Mutating a minibinder against a putative glycosyl transferase domain protein

The target, a putative glycosyl transferase domain protein from Chroococcales, has the sequence: MPSKIQVLLASGRAIIASVPAAGTAARAIERSGGGLVVNPEDPEALATAILKLYKNPDLANILGEKGRQYAEENYAFEKTLDQYEKLFSQVIS

The starting design is an 89-residue minibinder: QHHGYHHFPIAFDPNAGDGPGIYEIDGDDEDDSEEARRLRRQINRAGKKLGKAVKKLAKDEDNKKLKKKALKFAKQFIKLNKKLAKALQ

Predicted starting complex, target first:
């Protein structure tokens, strides 16, 4: 099953993620360029991020398209990449 | 399971008719308990209220009452997501 972040990136919509900055979800958003990360349990940061995307629809569209493109390039090939990565996963991990 | 604060990613839709679309992540409802399903419905309602509040705030950004209302719904959204994360443990 793809993770929730992978599904949201594929949706073509900008993401706002209330997640730890050092976590894997935050890194996926940073690598993809598909969203904004806010600190967990920070309602002001959450509301501010939503306001930012609402006031800047071009930015939201760019983030969403980057997320979708990243997901298509990296997650749409995961079945094939999983086969290759089984062979090489011991090197990376 | 080992993550006490699970991810609360929100899909934002800038083209939604009511303003920004705030959606809880699509979960696997078939495996959810009744409590988790109830919490997901509450989270979706809270997200819609938060999006509407931010839309109003965007029209009058210096309005302290509108900012306070947006913060109220953001707090509710976060609290419900914490309850869901605990219920899914």

The site combines a target strand, I15 to V19, with a target helix that presents P43, L46, I50, L51 and Y54. Target I5 and L8 lie on another helix beside the strand, and target R13, E41 and K55 supply charges around this largely nonpolar surface.

In the starting design, binder I10 and F12 form backbone hydrogen bonds with target I16 and A14. The binder's first helix rests L50 and V54 against target I50, while its second brings A74, K75 and I78 around target P43. Binder D13, E61 and K82 form salt bridges with target R13, K55 and E41, respectively. All structures and binding outcomes described here are computed predictions, not measurements.

Step 1. The binder mutation A74Y gives a much lower predicted affinity than the starting design. Alanine, in the second helix, sits against target P43, whereas the tyrosine variant cannot be placed reliably on the target. A space suited to a methyl group probably has no room for an aromatic ring, and alanine is kept.

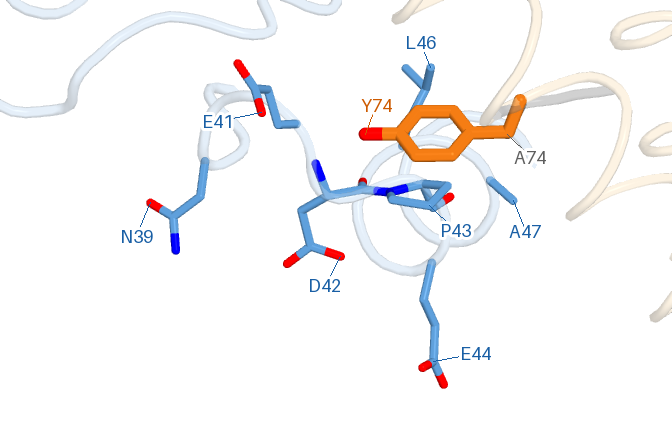
A74Y, overlaid on the earlier design's pose near target P43, E44 and L46, with the old side chain in gray, the new one in orange and target residues in blue. Dashes in these pictures mark polar contacts in a single prediction; the discussion ignores those that don't recur across predictions.

Step 2. Together, D26H, R40Q and I78V leave predicted affinity essentially unchanged. The loop mutation at 26 ends a marginal contact with target K4, and glutamine at 40, in the first helix, removes a positive charge near that lysine. Valine at 78 still meets target E41 and P43 but no longer reaches target L46, which binder F77 now contacts. Binder G51 also gains a backbone hydrogen bond to target Y54. Gains and losses may cancel, and the starting design is retained.

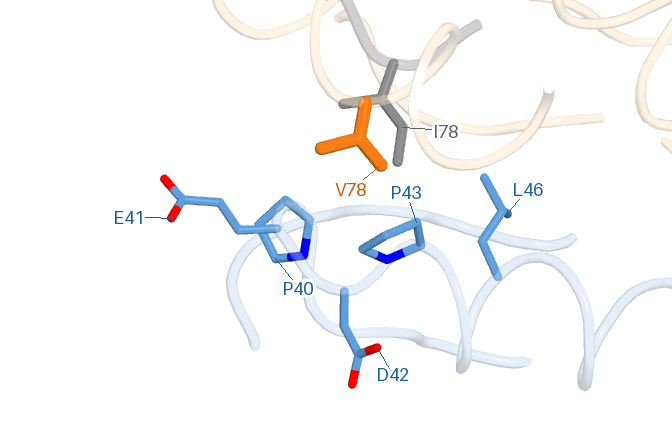
I78V beside target E41, P43 and L46.

Step 3. With F8Y, K55M and E61A, predicted affinity is lower. Methionine in the first helix preserves the contact with target Y54, but tyrosine in the first strand loses target S18, and alanine in the loop gives up the salt bridge to target K55. Binder P9 and F12 also lose touch with target L8 and A14, respectively. Either looser strand packing or the missing charge pair could be responsible, and the set is dropped.

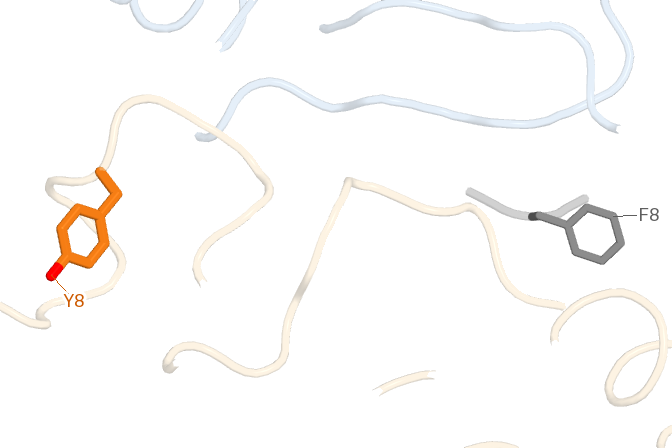
F8Y, with the old binder overlaid on the new pose and no target residue near enough to be drawn.

Step 4. P9M raises predicted affinity. Proline in the first strand contacts target I5, L8 and A17; methionine keeps these and adds target I15. A flexible nonpolar side chain suits this patch, but the mutation also restores a backbone NH and lifts proline's conformational restraint, which may help the strand lie along the target's. This variant becomes the best design so far.

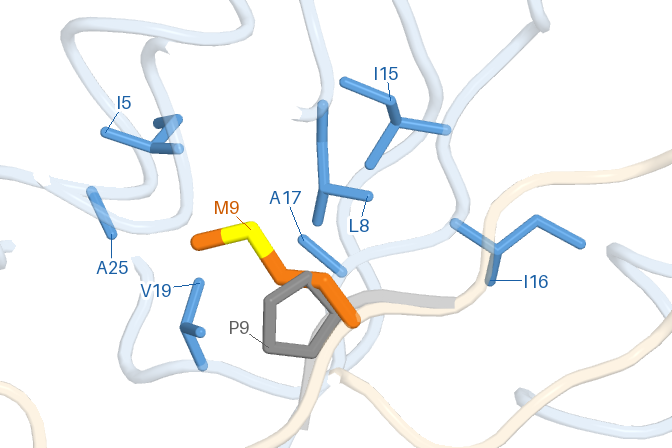
P9M among target I5, L8, I15 and A17.

Step 5. Adding Q1T, I78W and K82R to the M9 design lowers predicted affinity. Position 1 has no lasting contact in either form. Tryptophan gains a hydrogen bond to the backbone of target P40 but loses isoleucine's contacts with target D42 and L46, and arginine at 82 does not maintain the salt bridge to target E41. The bridge from binder D13 to target R13 also disappears. The bulkier second helix may seat less well, and none of these mutations is kept.

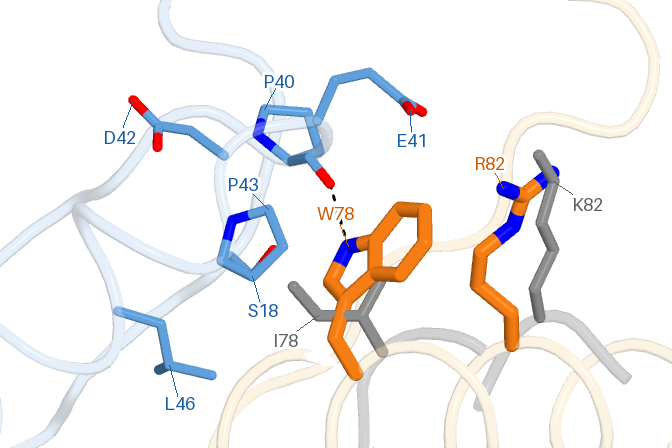
I78W and K82R near target P40, E41, P43 and L46.

Step 6. A58R makes predicted affinity lower than that of the best design so far. Alanine, in the first helix, only grazes target L51, Y54 and K55. Arginine lies against the latter two and donates a hydrogen bond to the backbone of target Y54. Elsewhere, binder H6 gains contact with target E41 and binder P20 loses target Y54. These contacts do not readily explain the decline, and alanine stays.

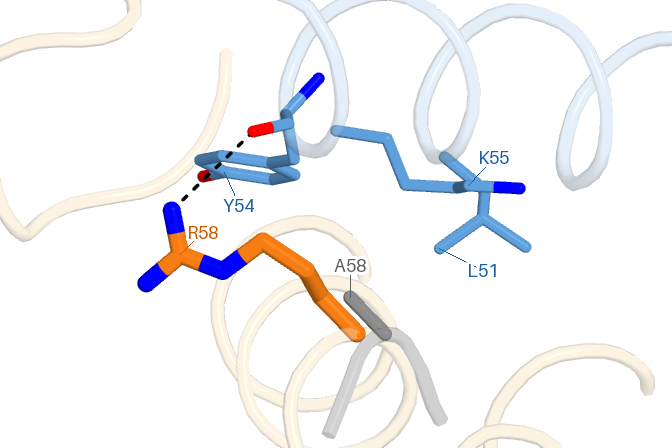
A58R alongside target L51, Y54 and K55.

Step 7. After D26E, predicted affinity is about the same. Both acidic side chains make only glancing contact with target K4 from their loop, so the extra methylene seems to offer little. Binder M9 loses its contact with target I15 at no evident cost. The mutation is not adopted.

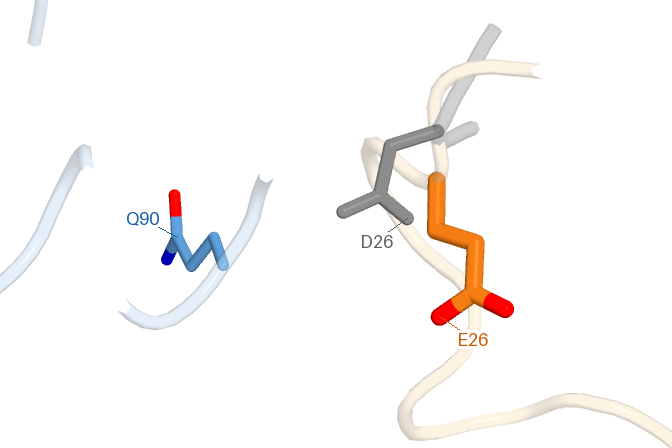
D26E with target Q90.

Step 8. M9S has no appreciable effect on predicted affinity. Serine touches only target A17, giving up methionine's contacts with target I5, L8 and I15. Since a small polar residue does about as well as a long nonpolar one, the gain in step 4 probably owes more to removing proline than to filling the patch. Methionine remains in the best design so far.

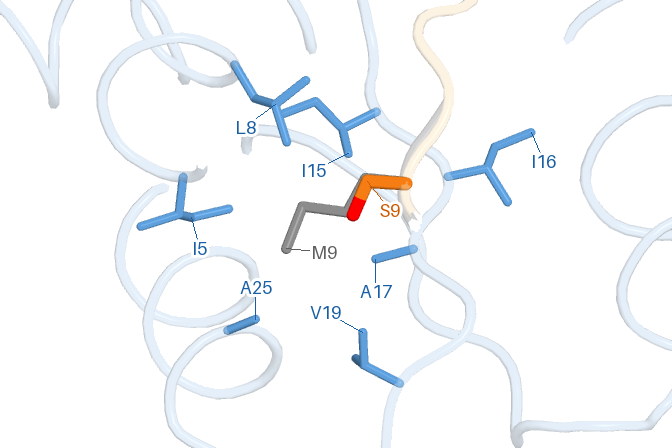
M9S with target I5, L8, I15 and A17.

Step 9. Combining H3Y, D13M and I25L leaves predicted affinity level. Tyrosine in the N-terminal loop brushes target K4 and I5, where histidine had no stable contact. Methionine at 13 trades the salt bridge with target R13 for contact with target I92, and leucine in the second strand keeps target K4 and L8 while adding target V91. New nonpolar contacts may offset the lost bridge, or the bridge may contribute little. The set is not carried forward.

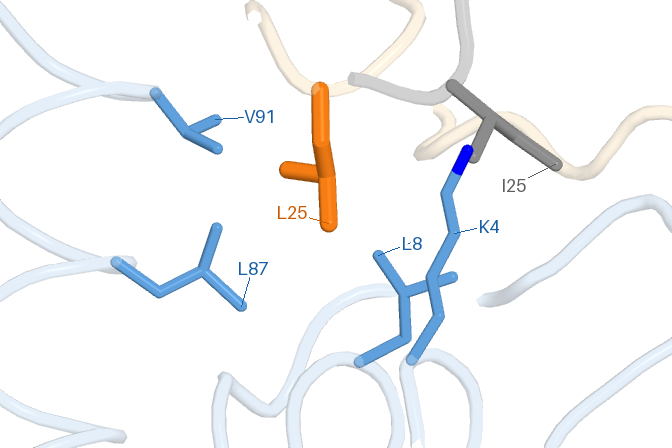
I25L near target K4, L8 and V91, with the old binder overlaid on the new pose.

Step 10. When I25L, L50I and F77L are made together, predicted affinity falls. Leucine at 25 now only skims target K4 and A25, and position 77, in the second helix, remains at the fringe of target L46. The original L50 lies against target L46 and I50, but isoleucine hardly reaches the latter. Its branching near the backbone may fit this surface poorly, although binder F12 also loses target A60 and binder D13 loses its salt bridge. The mutations are discarded.

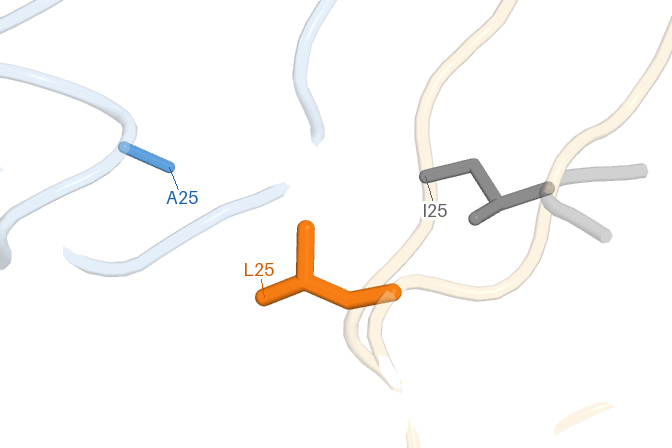
I25L and target A25, with the old binder superimposed on the new pose.

Step 11. The variant carrying I10L, I22V and G51Q has lower predicted affinity. Leucine at 10 retains the backbone hydrogen bond with target I16 and adds contact with target I50. Valine in the loop loses a faint contact with that same residue, while glutamine in the first helix, like glycine, scarcely meets target Y54. The contacts offer no clear cause, though leucine generally favors strands less than isoleucine does. The best design so far is unchanged.

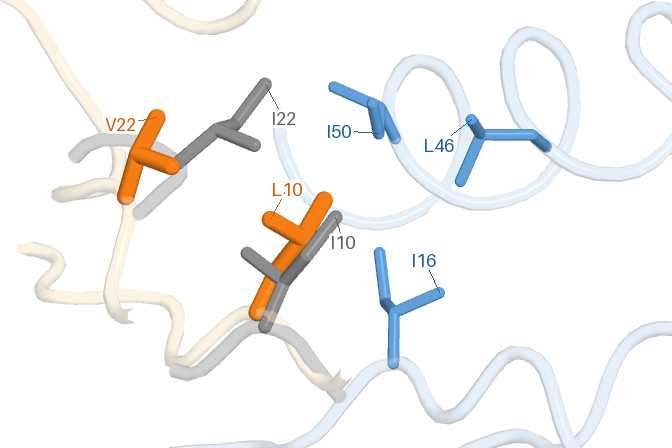
I10L and I22V near target I16, L46 and I50.

Step 12. F12Y, L50R and K75L together lower predicted affinity sharply. The variant has no dependable modelled position, so only the earlier contacts can be read: binder F12 nestles among target A14, L53, Y54 and A60, binder L50 covers target L46 and I50, and binder K75 meets target P43. A hydroxyl in the first pocket or a charge on the second patch could each be costly to bury. Their effects cannot be separated, and all are rejected.

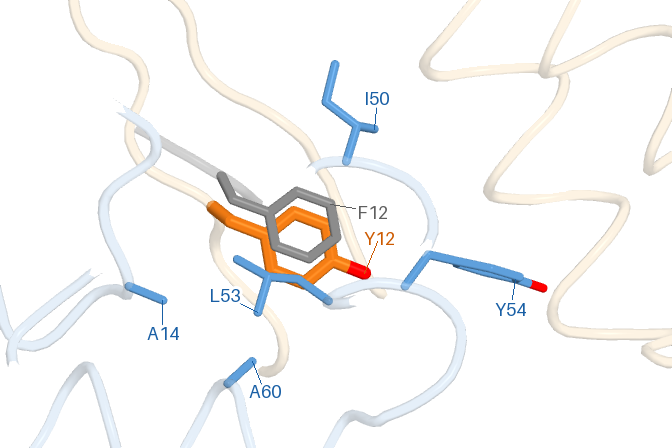
F12Y with target A14, L53, Y54 and A60.

Step 13. For I10V, A11I and E61Y, predicted affinity is lower. Valine preserves the backbone bond to target I16, and its strand neighbor at 11 adds target L8 to an existing contact with target R13. Tyrosine still touches target K55 but cannot form glutamate's salt bridge. Binder F8 meanwhile loses target S18 and L46. As in step 3, the charge pair and the F8 contacts vanish together, so either may matter. The set is not kept.

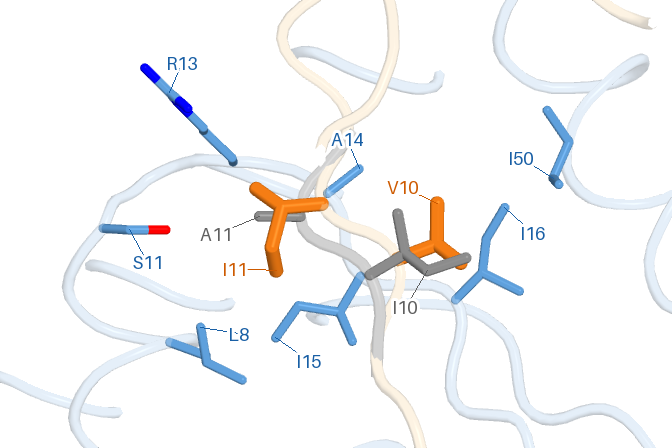
I10V and A11I near target L8, R13 and I16.

Step 14. L50R, L71M and K82R produce a large drop in predicted affinity. In the second helix, methionine keeps leucine's contacts with target P43 and E44, and arginine at 82 retains a salt bridge to target E41, though without lysine's packing. Arginine at 50 still meets target I50 but loses target L46. L50R is shared with step 12, which makes a charge on this nonpolar patch the likeliest cause, although it is not tested alone. The variant is set aside.

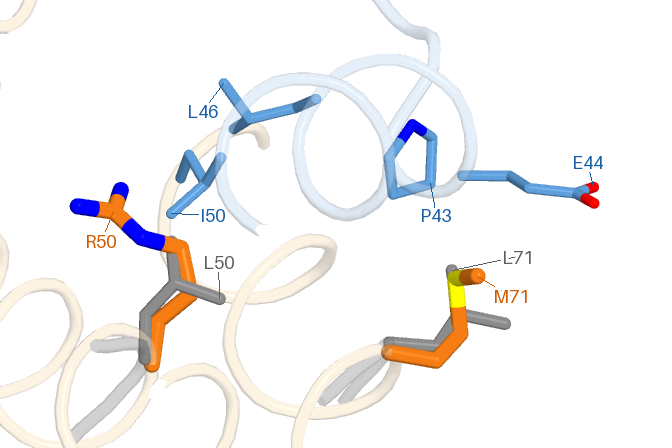
L71M and L50R with target P43, E44, L46 and I50.

Step 15. With H6G, I22L and K83Q, predicted affinity is higher. The loop residues at 6 and 22 give up slight contacts with target E41 and I50, respectively, and position 83 in the second helix has no persistent contact before or after. Binder P20 also loses target Y54. The contacts do not explain the gain; greater freedom just ahead of the first strand is one possibility, but no single mutation can be credited. All three are carried into the new best design so far.

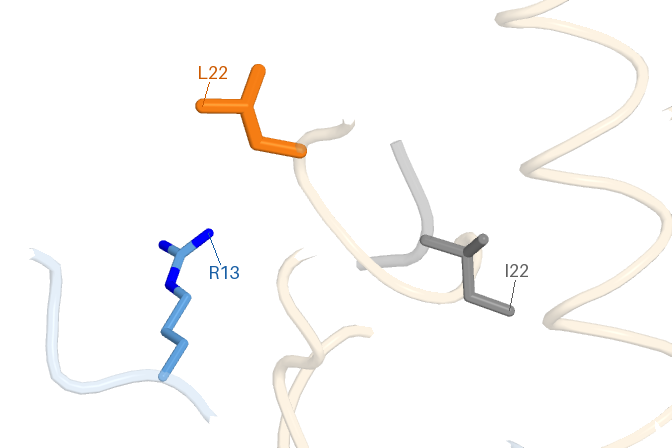
I22L and target R13, with the old binder overlaid on the new pose.

Step 16. On this new background, I25V, D28E and I78V lower predicted affinity. Position 25 exchanges a marginal contact with target K4 for one with target V19, and loop position 28 stays off the interface. Valine at 78 loses target D42 and L46, although binder F77 again meets the latter. Binder F8 loses its packing, and binder K82 its salt bridge to target E41. Because I78V is tolerated in step 2, any cost of the shorter side chain seems to depend on context. The mutations are not retained.

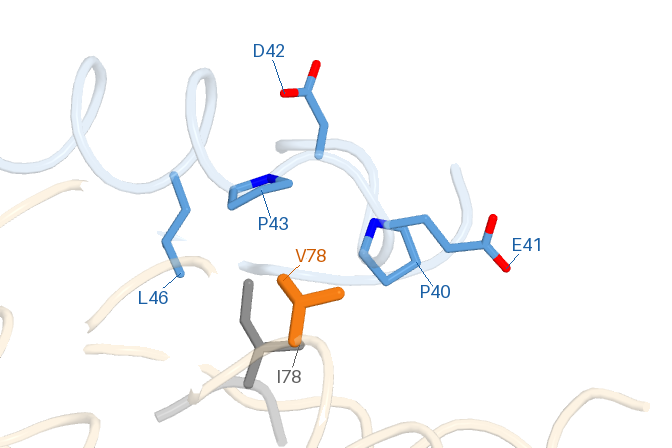
I78V near target E41, D42, P43 and L46.

Step 17. I78W alone gives lower predicted affinity. Tryptophan again hydrogen-bonds to the backbone of target P40, and it keeps target E41, P43 and L46 while losing target D42. Binder A74 no longer touches target P43, suggesting that the large ring shifts the helix. This mutation may therefore account for some of the decline in step 5, and isoleucine is kept.

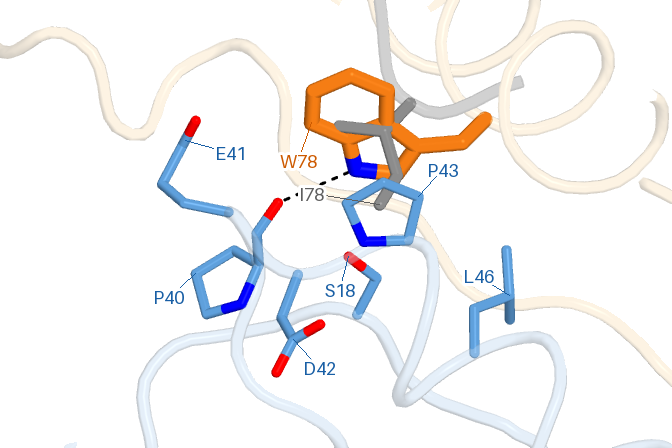
I78W among target P40, E41, P43 and L46.

The best design overall comes from step 15 and carries H6G, P9M, I22L and K83Q. Its predicted affinity is much higher than that of the starting design, and its interface is modelled with confidence. Its sequence is: QHHGYGHFMIAFDPNAGDGPGLYEIDGDDEDDSEEARRLRRQINRAGKKLGKAVKKLAKDEDNKKLKKKALKFAKQFIKLNKQLAKALQ

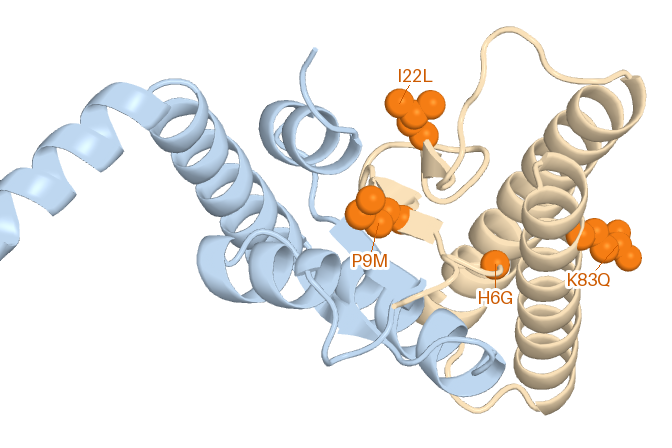
The whole final complex, with the target in pale blue, the binder in pale orange and side chains that differ from the start as orange spheres.

The predictions favor a binder that pairs its backbone with the target strand, through hydrogen bonds from binder F8, I10 and F12 to target S18, I16 and A14. Position 9 accepts methionine or serine, and both are preferred to proline. Phenylalanine at 8 and 12 and isoleucine at 10 are the safer choices, although their replacements are tested only alongside other mutations. G6, L22 and Q83 are favored as a group, without evident contacts of their own.

Against the target helix, the predictions favor closely fitted nonpolar side chains: leucine at binder position 50 over target L46 and I50, alanine at 74 against target P43, and isoleucine at 78 spanning target E41 to L46. Binder E61 and K82 are worth keeping opposite target K55 and E41, though neither salt bridge is tested in isolation, while the bridge from binder D13 appears replaceable. The changes to avoid are a bulky ring at 74 or 78, arginine at 58 and, most probably, arginine at 50. At 58 and 78, even an added hydrogen bond comes with lower predicted affinity.